# Fitting a minibinder to a MarR family regulator

This site mixes aromatic and aliphatic side chains with charges of both signs, so a binder has to cover greasy surface without stranding polar groups. The target is a DNA-binding MarR family transcriptional regulator from Streptomyces netropsis, and the binder is a helical protein of 63 residues. No experiment stands behind these structures or outcomes; all are predictions.

Target sequence: MTTTATTAPANPDNTAVATQPIGYWSTATSKTVLQYIQSAMARLDITQPHWWVINHVNDSDEGLTRDELRVRLGVFVDNGQEMVGRAADGLLARGWLTADATGRLRLTDTGQEARGLIKERVDGLRAEIHEGIPDEEYVIALSVLQRMIRNVEAKAAQA

Starting binder: MSSPLVEMFQKMMEEALEDNLSDSTVIAIIRYFIAESPDGDELVEIIDIGHDFWEEMQRRRRR

Modelled complex:
């Protein structure tokens, strides 16, 4: 007797889950995580380009010019040449950065204090996002995603 | 000595070159690592490593 394909198939949850498309979950994860991070920064009145500028200037012994920042950082955000420049300009206007006679930017005392407060909040975001997820499960998830990317890229390159 | 995250990122960039991953895939990986909010010192290292690998990929593609 067969209560076959016209009835509900045997339904071990792993089999049903394995048929789900990776694209929905990977896209939803990326959007949700990025929105959370961006919202946390927005509550601190910054964007990611602001944060990148603050940290690069803080790391530099001699300071960095606006143009050096645009070259280093601009590729990492859409419209990055404009966005990095606007971030540097905004930080100058806030008094978080100062420029010397050669245009090299450095953090002011106010900027250093702001960086400290922002760093405290931002450093905690990863732990919040990862809460309750063992490292070994996370490594498996990353490994699966990386392998799928490599499979696809290898197949596409064969054409 | 770099942090474990920075060392892992370096390895991922080297593997991306070995595997000939597309520009769009590589830049997405770099952007996500930057956005994952590593501490300030790690962030600068990751950006600098990512920038150098991106420039190397662009140099290879122009040959």
């Amino acid at each position: 007797m067969t209560t076959t394909a016209t009835t509900a198939p045997a339904n071990p949850d792993n089999t049903a889950v394995a048929t789900q498309p990776i694209g929905y979950w990977s896209t939803a994860t990326s959007k949700t995580v990025l929105q959370y991070i961006q919202s946390a920064m927005a509550r601190l009145d910054i964007t990611q380009p602001h944060w990148w500028v603050i940290n690069h200037v803080n790391d530099s012994d001699e300071g960095l010019t606006r143009d050096e920042l645009r070259v280093r950082l601009g590729v990492f955000v859409d419209n990055g040449q404009e966005m990095v420049g606007r971030a540097a300009d905004g930080l100058l206007a806030r008094g978080w950065l100062t420029a010397d006679a050669t245009g090299r930017l450095r953090l002011t005392d106010t900027g250093q204090e702001a960086r400290g407060l922002i760093k405290e909040r931002v450093d905690g975001l990863r732990a919040e996002i990862h809460e309750g997820i063992p490292d070994e499960e996370y490594v498996i998830a990353l490994s699966v995603l990386q392998r799928m990317i490599r499979n696809v890229e290898a197949k596409a390159a064969q054409a | 000595m770099s942090s474990p995250l920075v060392e892992m990122f370096q390895k991922m960039m080297e593997e991306a070159l070995e595997d000939n991953l597309s520009d769009s895939t590589v830049i997405a990986i770099i952007r996500y690592f930057i956005a994952e909010s590593p501490d300030g010192d790690e962030l600068v290292e990751i950006i600098d490593i990512g920038h150098d690998f991106w420039e190397e990929m662009q140099r290879r593609r122009r040959r």

At the outset, binder helices 2 and 3 lie against the target's W51, W52, H56 and F76, while helix 1 reaches its R150. Each design is made from, and compared with, the best so far, called the baseline.

## 1. L43I/I47F

Engineered into the starting binder, L43I/I47F is predicted to tighten binding. Both positions lie in helix 3. F47 meets the target's W52, H56, L73 and F76, as isoleucine did, and its ring may fill this largely aromatic patch better. I43 keeps target W52 but leaves W51. Elsewhere, binder D41 gains a salt bridge to target K119, and binder H51 a hydrogen bond to the target's R72 backbone. Neither replacement is tested alone, and the pair becomes the baseline.

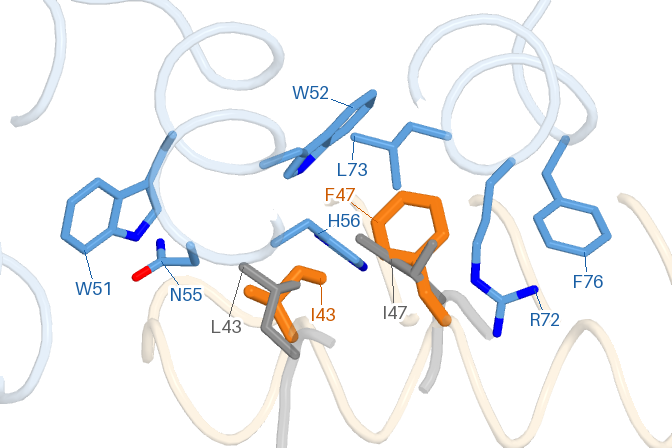
I47F and L43I near target W51, W52, H56, L73 and F76, with old side chains gray, new ones orange and target residues blue. These views use one predicted model apiece and draw its polar contacts as dashes; the text counts only contacts that most of the models share.

## 2. D19N/F33L/I34M/D39N

For the binder carrying D19N/F33L/I34M/D39N, predicted association is strongly disfavored relative to the baseline. In helix 2, M34 keeps target F76 but loses W52, and in helix 1, N19 gives up the salt bridge to target R150. Loop residue N39 removes a like charge near target D123, while position 33 has no lasting contact either way. The lost packing and charge pairing are both plausible costs.

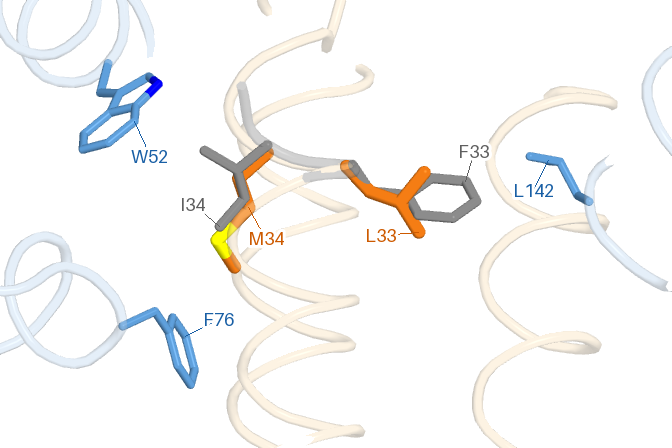
I34M and F33L with target W52, F76 and L142.

## 3. Q10R/I30V

Q10R/I30V yields a binder predicted to grip the target less firmly. Position 10 in helix 1 stays off the interface. The shorter V30 in helix 2 still touches target F76, but binder I27 and H51 lose that ring, and H51 loses its backbone hydrogen bond. Valine may support the packing here less well.

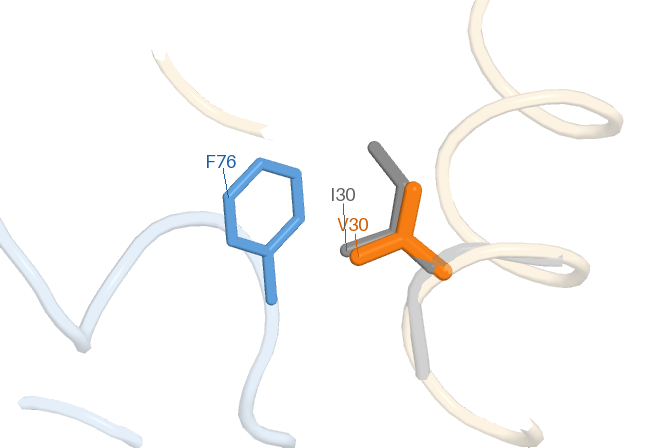
I30V beside target F76.

## 4. E15M

For E15M, no effect on affinity is expected. Glutamate and methionine both merely graze target Q146 and R150 from helix 1, so there is apparently little to gain or lose. The baseline keeps E15.

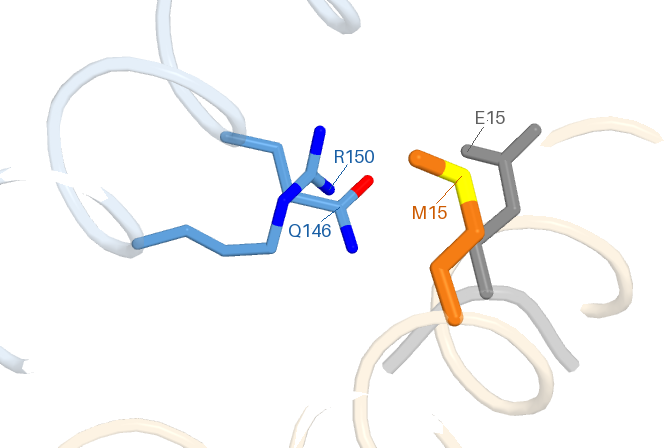
E15M near target Q146 and R150.

## 5. G50A

Introduced into the baseline, G50A tightens predicted binding. Glycine in helix 3 only brushes target F76, whereas alanine's methyl group rests against the ring. Filling this small gap probably helps, as may alanine's greater preference for helices. A50 joins I43 and F47 in the baseline.

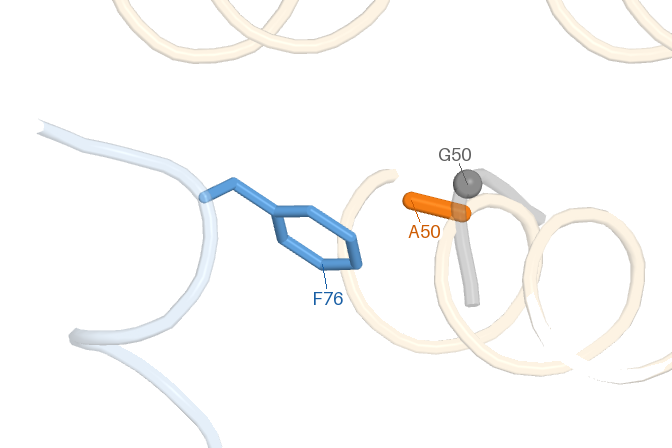
G50A beside target F76.

## 6. A35W/D39R

With A35W/D39R, computed association is on par with the baseline. W35 in helix 2 keeps the backbone hydrogen bond to target Q48 and spreads across target L34, Q48, P49, W52, V77 and M83. R39 removes the like charge beside target D123 without forming a salt bridge. Binder D41, meanwhile, loses its bridges to target R115 and K119, which may offset the added packing. Neither replacement is kept.

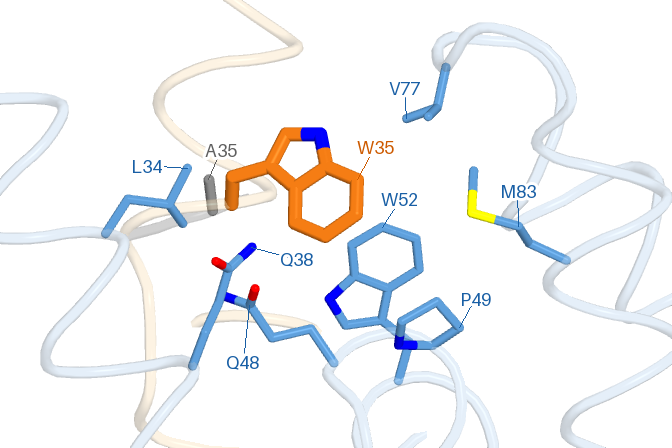
A35W among target L34, Q48, P49, W52, V77 and M83.

## 7. V44T/H51E

V44T/H51E gives a binder modelled to hold the target less firmly. In helix 3, T44 keeps valine's contacts and adds a hydrogen bond to target D59. E51 forms a salt bridge with target R72 but gives up histidine's hydrogen bond to that residue's backbone and its packing against target R72 and F76. The new polar contacts may not repay the cost of shedding water and losing the ring.

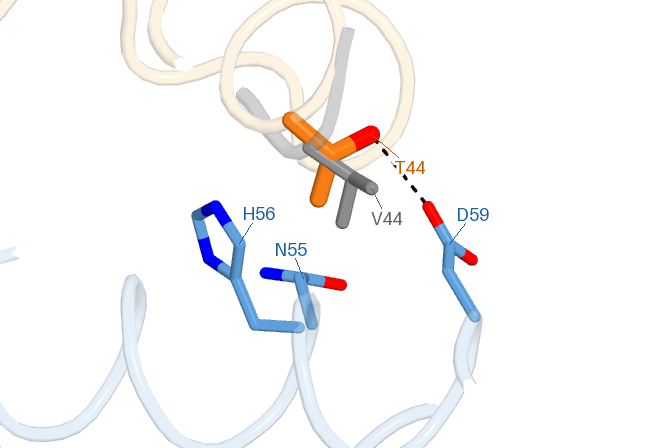
V44T with target N55, H56 and D59.

## 8. D41Q

The predicted effect of D41Q on affinity is detrimental. Aspartate in helix 3 pairs with target R115 and K119, while neutral glutamine finds no lasting partner. This lone replacement suggests that negative charge is useful opposite these basic residues.

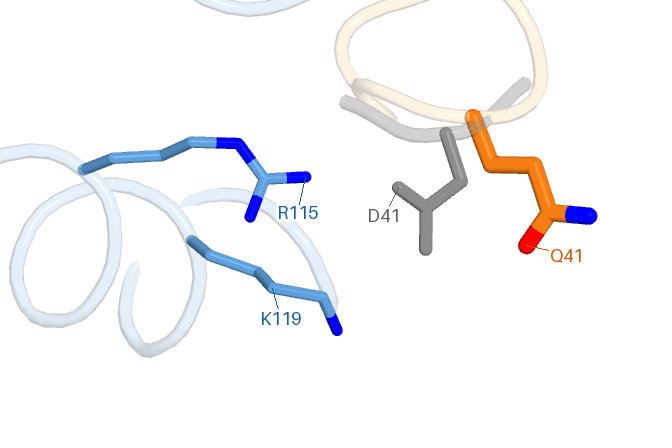
D41Q facing target R115 and K119.

## 9. L5E/D19M/G40A/W54Y

Built into the baseline, L5E/D19M/G40A/W54Y is expected to loosen binding. In helix 1, E5 gains a salt bridge to target R126, while M19 loses the one to R150. In helix 3, A40 settles against target W51 and K119, its backbone hydrogen bonding to D123, and Y54 touches target F76 as tryptophan did. Binder R31 slips off that ring. These mixed changes do not clearly explain the decline.

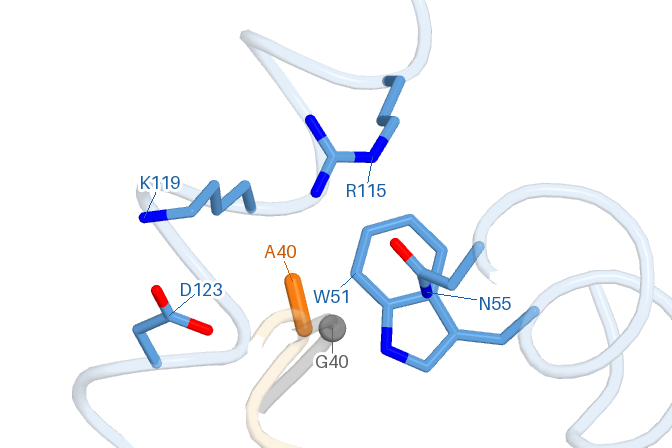
G40A near target W51, K119 and D123.

## 10. H51R

For the binder carrying H51R, modelled association is disfavored. Arginine forfeits histidine's backbone hydrogen bond and its packing against target R72 and F76, and puts a positive charge beside R72. Binder D48 also loses its salt bridge to that residue. Repulsion may contribute, but glutamate loses the same histidine contacts in design 7, which points to fit as well as charge.

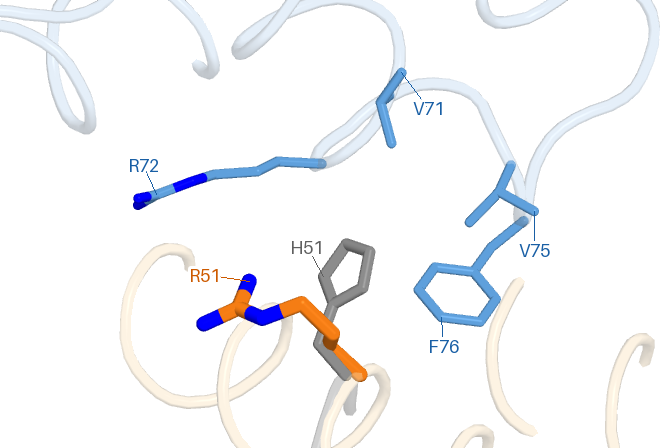
H51R near target V71, R72, V75 and F76.

## 11. R31Q

R31Q yields a binder with a weaker predicted grip. Glutamine in helix 2 preserves the hydrogen bond to the target's F76 backbone, but loses arginine's contact with the ring and its salt bridge to target D78. Arginine's combination of reach and charge seems to suit this target loop.

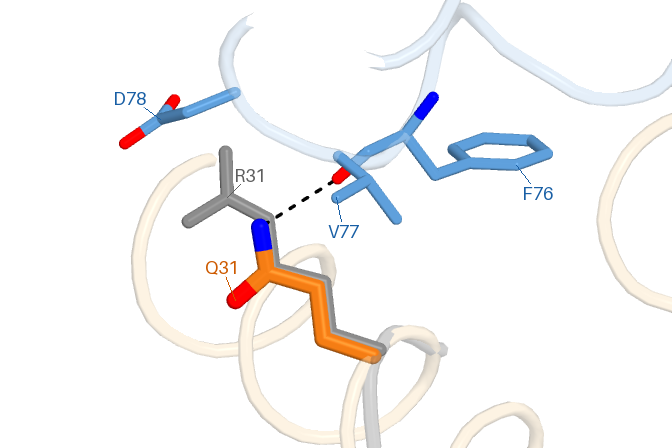
R31Q beside target F76, V77 and D78.

## 12. M12Q/H51F

The expected effect of M12Q/H51F on affinity is severely detrimental. The binder cannot be placed reliably on the target, so its new contacts are unknown. Phenylalanine cannot make histidine's side-chain hydrogen bond. M12 only skims target Q146, but a polar replacement could disturb how helix 1 packs within the binder. Either change could be responsible.

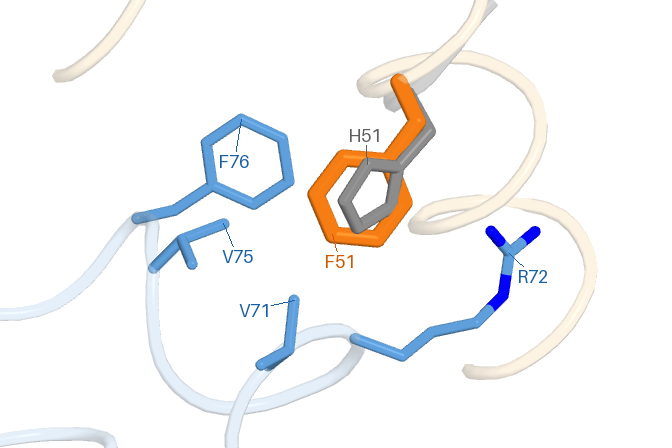
H51F laid onto the earlier design's pose, near target R72, V75 and F76.

## 13. I30Y/R31S

Engineered into the baseline, I30Y/R31S greatly loosens predicted binding. Y30 still touches target F76. S31 keeps the hydrogen bond to that residue's backbone, but loses the ring contact and the bridge to target D78, as glutamine did. Binder H51 also loses its hydrogen bond. The steeper fall than with R31Q could reflect tyrosine's bulk, serine's shortness, or both.

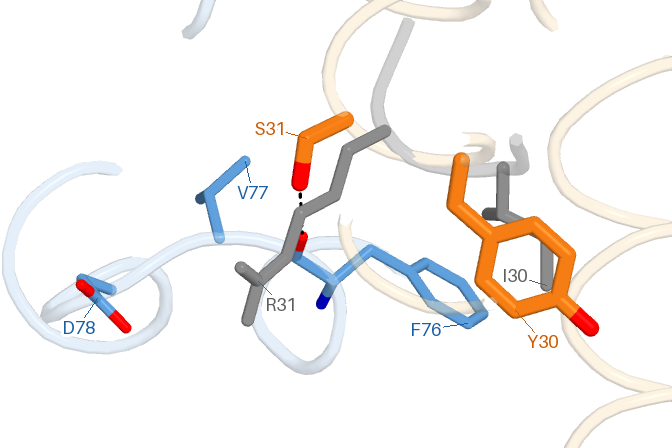
R31S and I30Y with target F76, V77 and D78.

## 14. I34A/S37A/D41E/F47I

With I34A/S37A/D41E/F47I, computed association is heavily disfavored. A34 no longer reaches target F76, and I47 loses target L73. E41 keeps the bridge to target K119 but not R115, while loop residue A37 only grazes target R126. Shrinking two central hydrophobic side chains together is a likely cause, though neither is isolated.

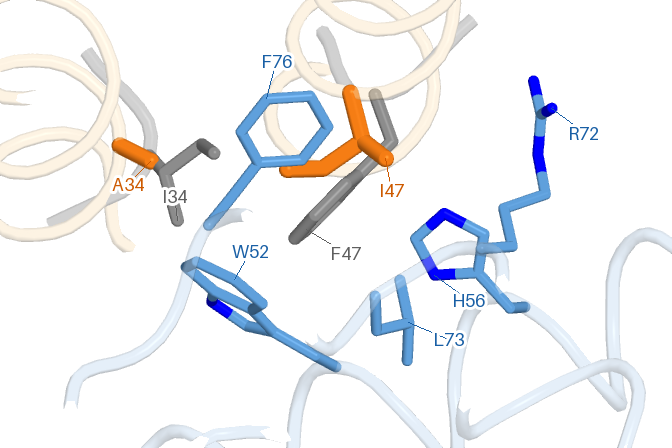
F47I and I34A among target W52, H56, L73 and F76.

## 15. L5V/D39G/G40S/F47T

L5V/D39G/G40S/F47T produces a binder predicted to grip far less firmly. T47 hydrogen bonds to target H56 but abandons W52. V5 loses target R126, and G39 retains only a glancing contact with D123. S40 adds hydrogen bonds to target K119 and D123, without rescuing the design. The result is consistent with position 47 needing a large nonpolar side chain.

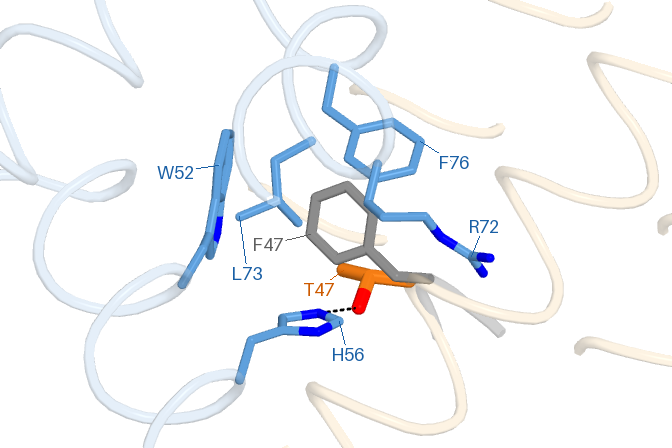
F47T among target W52, H56, L73 and F76.

## 16. R31E/Y32F/P38E/V44I

For R31E/Y32F/P38E/V44I, the modelled effect on affinity is strongly detrimental. No trustworthy binding arrangement emerges, so explanations rest on the baseline structure. E31 would bring a like charge to target D78, and E38 would put a carboxylate where the loop proline touches target I37 and L125. Y32F and V44I are chemically milder, but cannot be excluded.

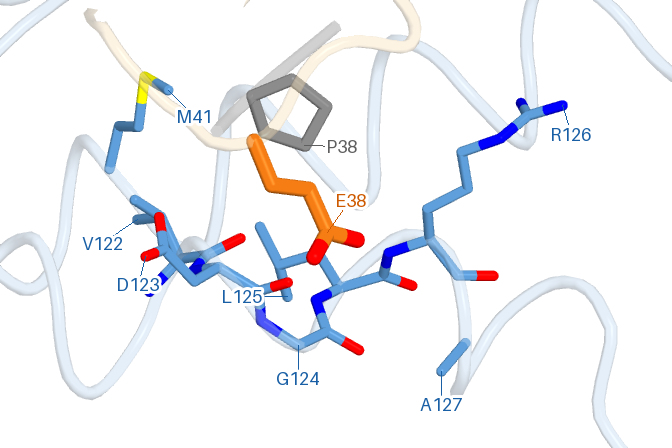
P38E laid onto the earlier design's pose, near target M41, V122, D123 and L125.

## 17. M12Y/T25K/R31K/E36L

Placed in the baseline, M12Y/T25K/R31K/E36L is predicted to loosen binding. K31 keeps the positive charge yet only brushes target F76, V77 and D78, suggesting that charge alone cannot reproduce arginine's contacts. Also in helix 2, K25 loses threonine's hydrogen bond to target E153, and L36 shifts from target V33 to L34. Y12 remains marginal, and binder D19 loses its bridge to target R150.

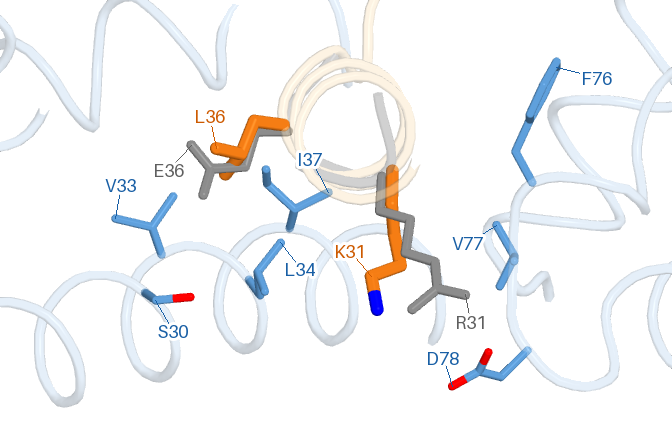
R31K and E36L with target V33, L34, F76, V77 and D78.

## 18. M12L/R31L/D39E/H51Y

For the binder carrying M12L/R31L/D39E/H51Y, expected association is disfavored. Y51 lies against target V71, R72, V75 and F76, and L31 against F76 and V77, but both lose their hydrogen bonds to the target backbone, and the bridge to D78 disappears. E39 stays against target D123, L12 has no lasting contact, and binder I43 leaves target W52. Broader nonpolar contact may be a poor exchange for well-placed polar bonds.

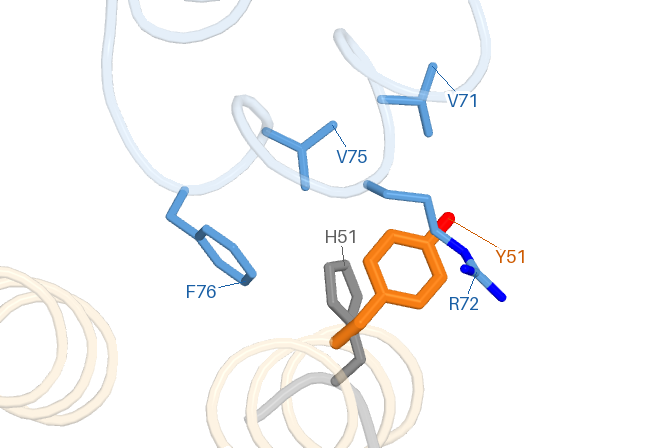
H51Y with target V71, R72, V75 and F76.

## 19. K11A/L21K/P38L/I46V

K11A/L21K/P38L/I46V yields a binder predicted to grip the target more firmly. Loop residue L38 keeps proline's contacts with target I37 and L125 and the backbone hydrogen bond to W51, and also reaches V122. In the other loop, K21 forms a salt bridge with target E153. Positions 11 and 46 stay off the interface.

Binder D39 now pairs with target K119, and the binder's E36 backbone bonds to target R126. On the other side of the ledger, binder D19 loses target R150, binder R31 leaves the F76 ring, and binder D41 lies near the like-charged target D59. L38 and K21 are plausible contributors, though neither is isolated. All four replacements are kept.

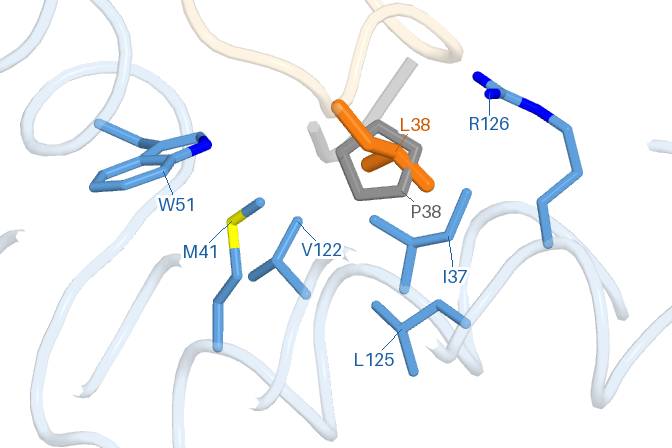
P38L among target I37, W51, V122 and L125.

## The resulting binder

Design 19 is the best overall, carrying K11A/L21K/P38L/L43I/I46V/I47F/G50A. It is predicted to bind far better than the starting binder, with a confidently modelled interface.

Final binder: MSSPLVEMFQAMMEEALEDNKSDSTVIAIIRYFIAESLDGDEIVEVFDIAHDFWEEMQRRRRR

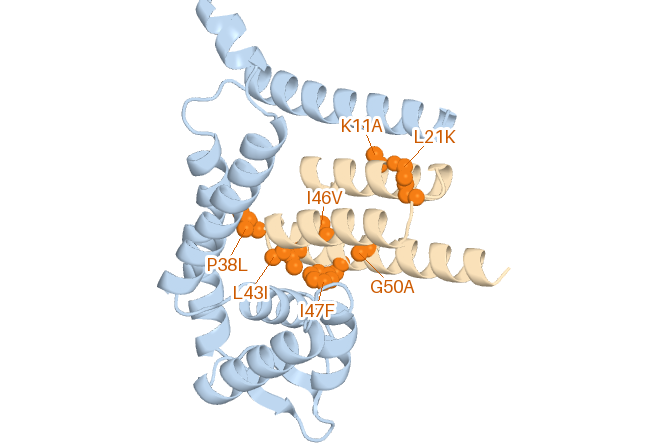
The final complex, with the target pale blue, the binder pale orange and side chains that differ from the start as orange spheres.

## What this target wants

The predictions favor a closely fitted hydrophobic center over the target's W52, H56, L73 and F76. On the binder, that means phenylalanine at 47, isoleucine at 30, 34 and 43, and alanine at 50, where one methyl group brings a gain by itself. Leucine at binder position 38 appears to suit the nonpolar patch of target I37, V122 and L125.

Around this center, they favor specific polar side chains. Binder R31 bonds to the target's F76 backbone and pairs with D78, while binder H51 bonds to the target's R72 backbone and rests against R72 and F76. Every design that replaces either fares worse. Negative charge in the binder's 39 to 41 stretch suits target K119, although the pairing residue shifts between designs. Binder D48 and K21 complement target R72 and E153.

The predictions argue against shrinking the central side chains, neutralizing binder D41, or placing like charges beside target R72 or D78. They also give no reason to pursue contacts for their own sake, since designs with a broadly touching tryptophan at binder position 35 or extra hydrogen bonds at 40 or 44 bring no computed gain.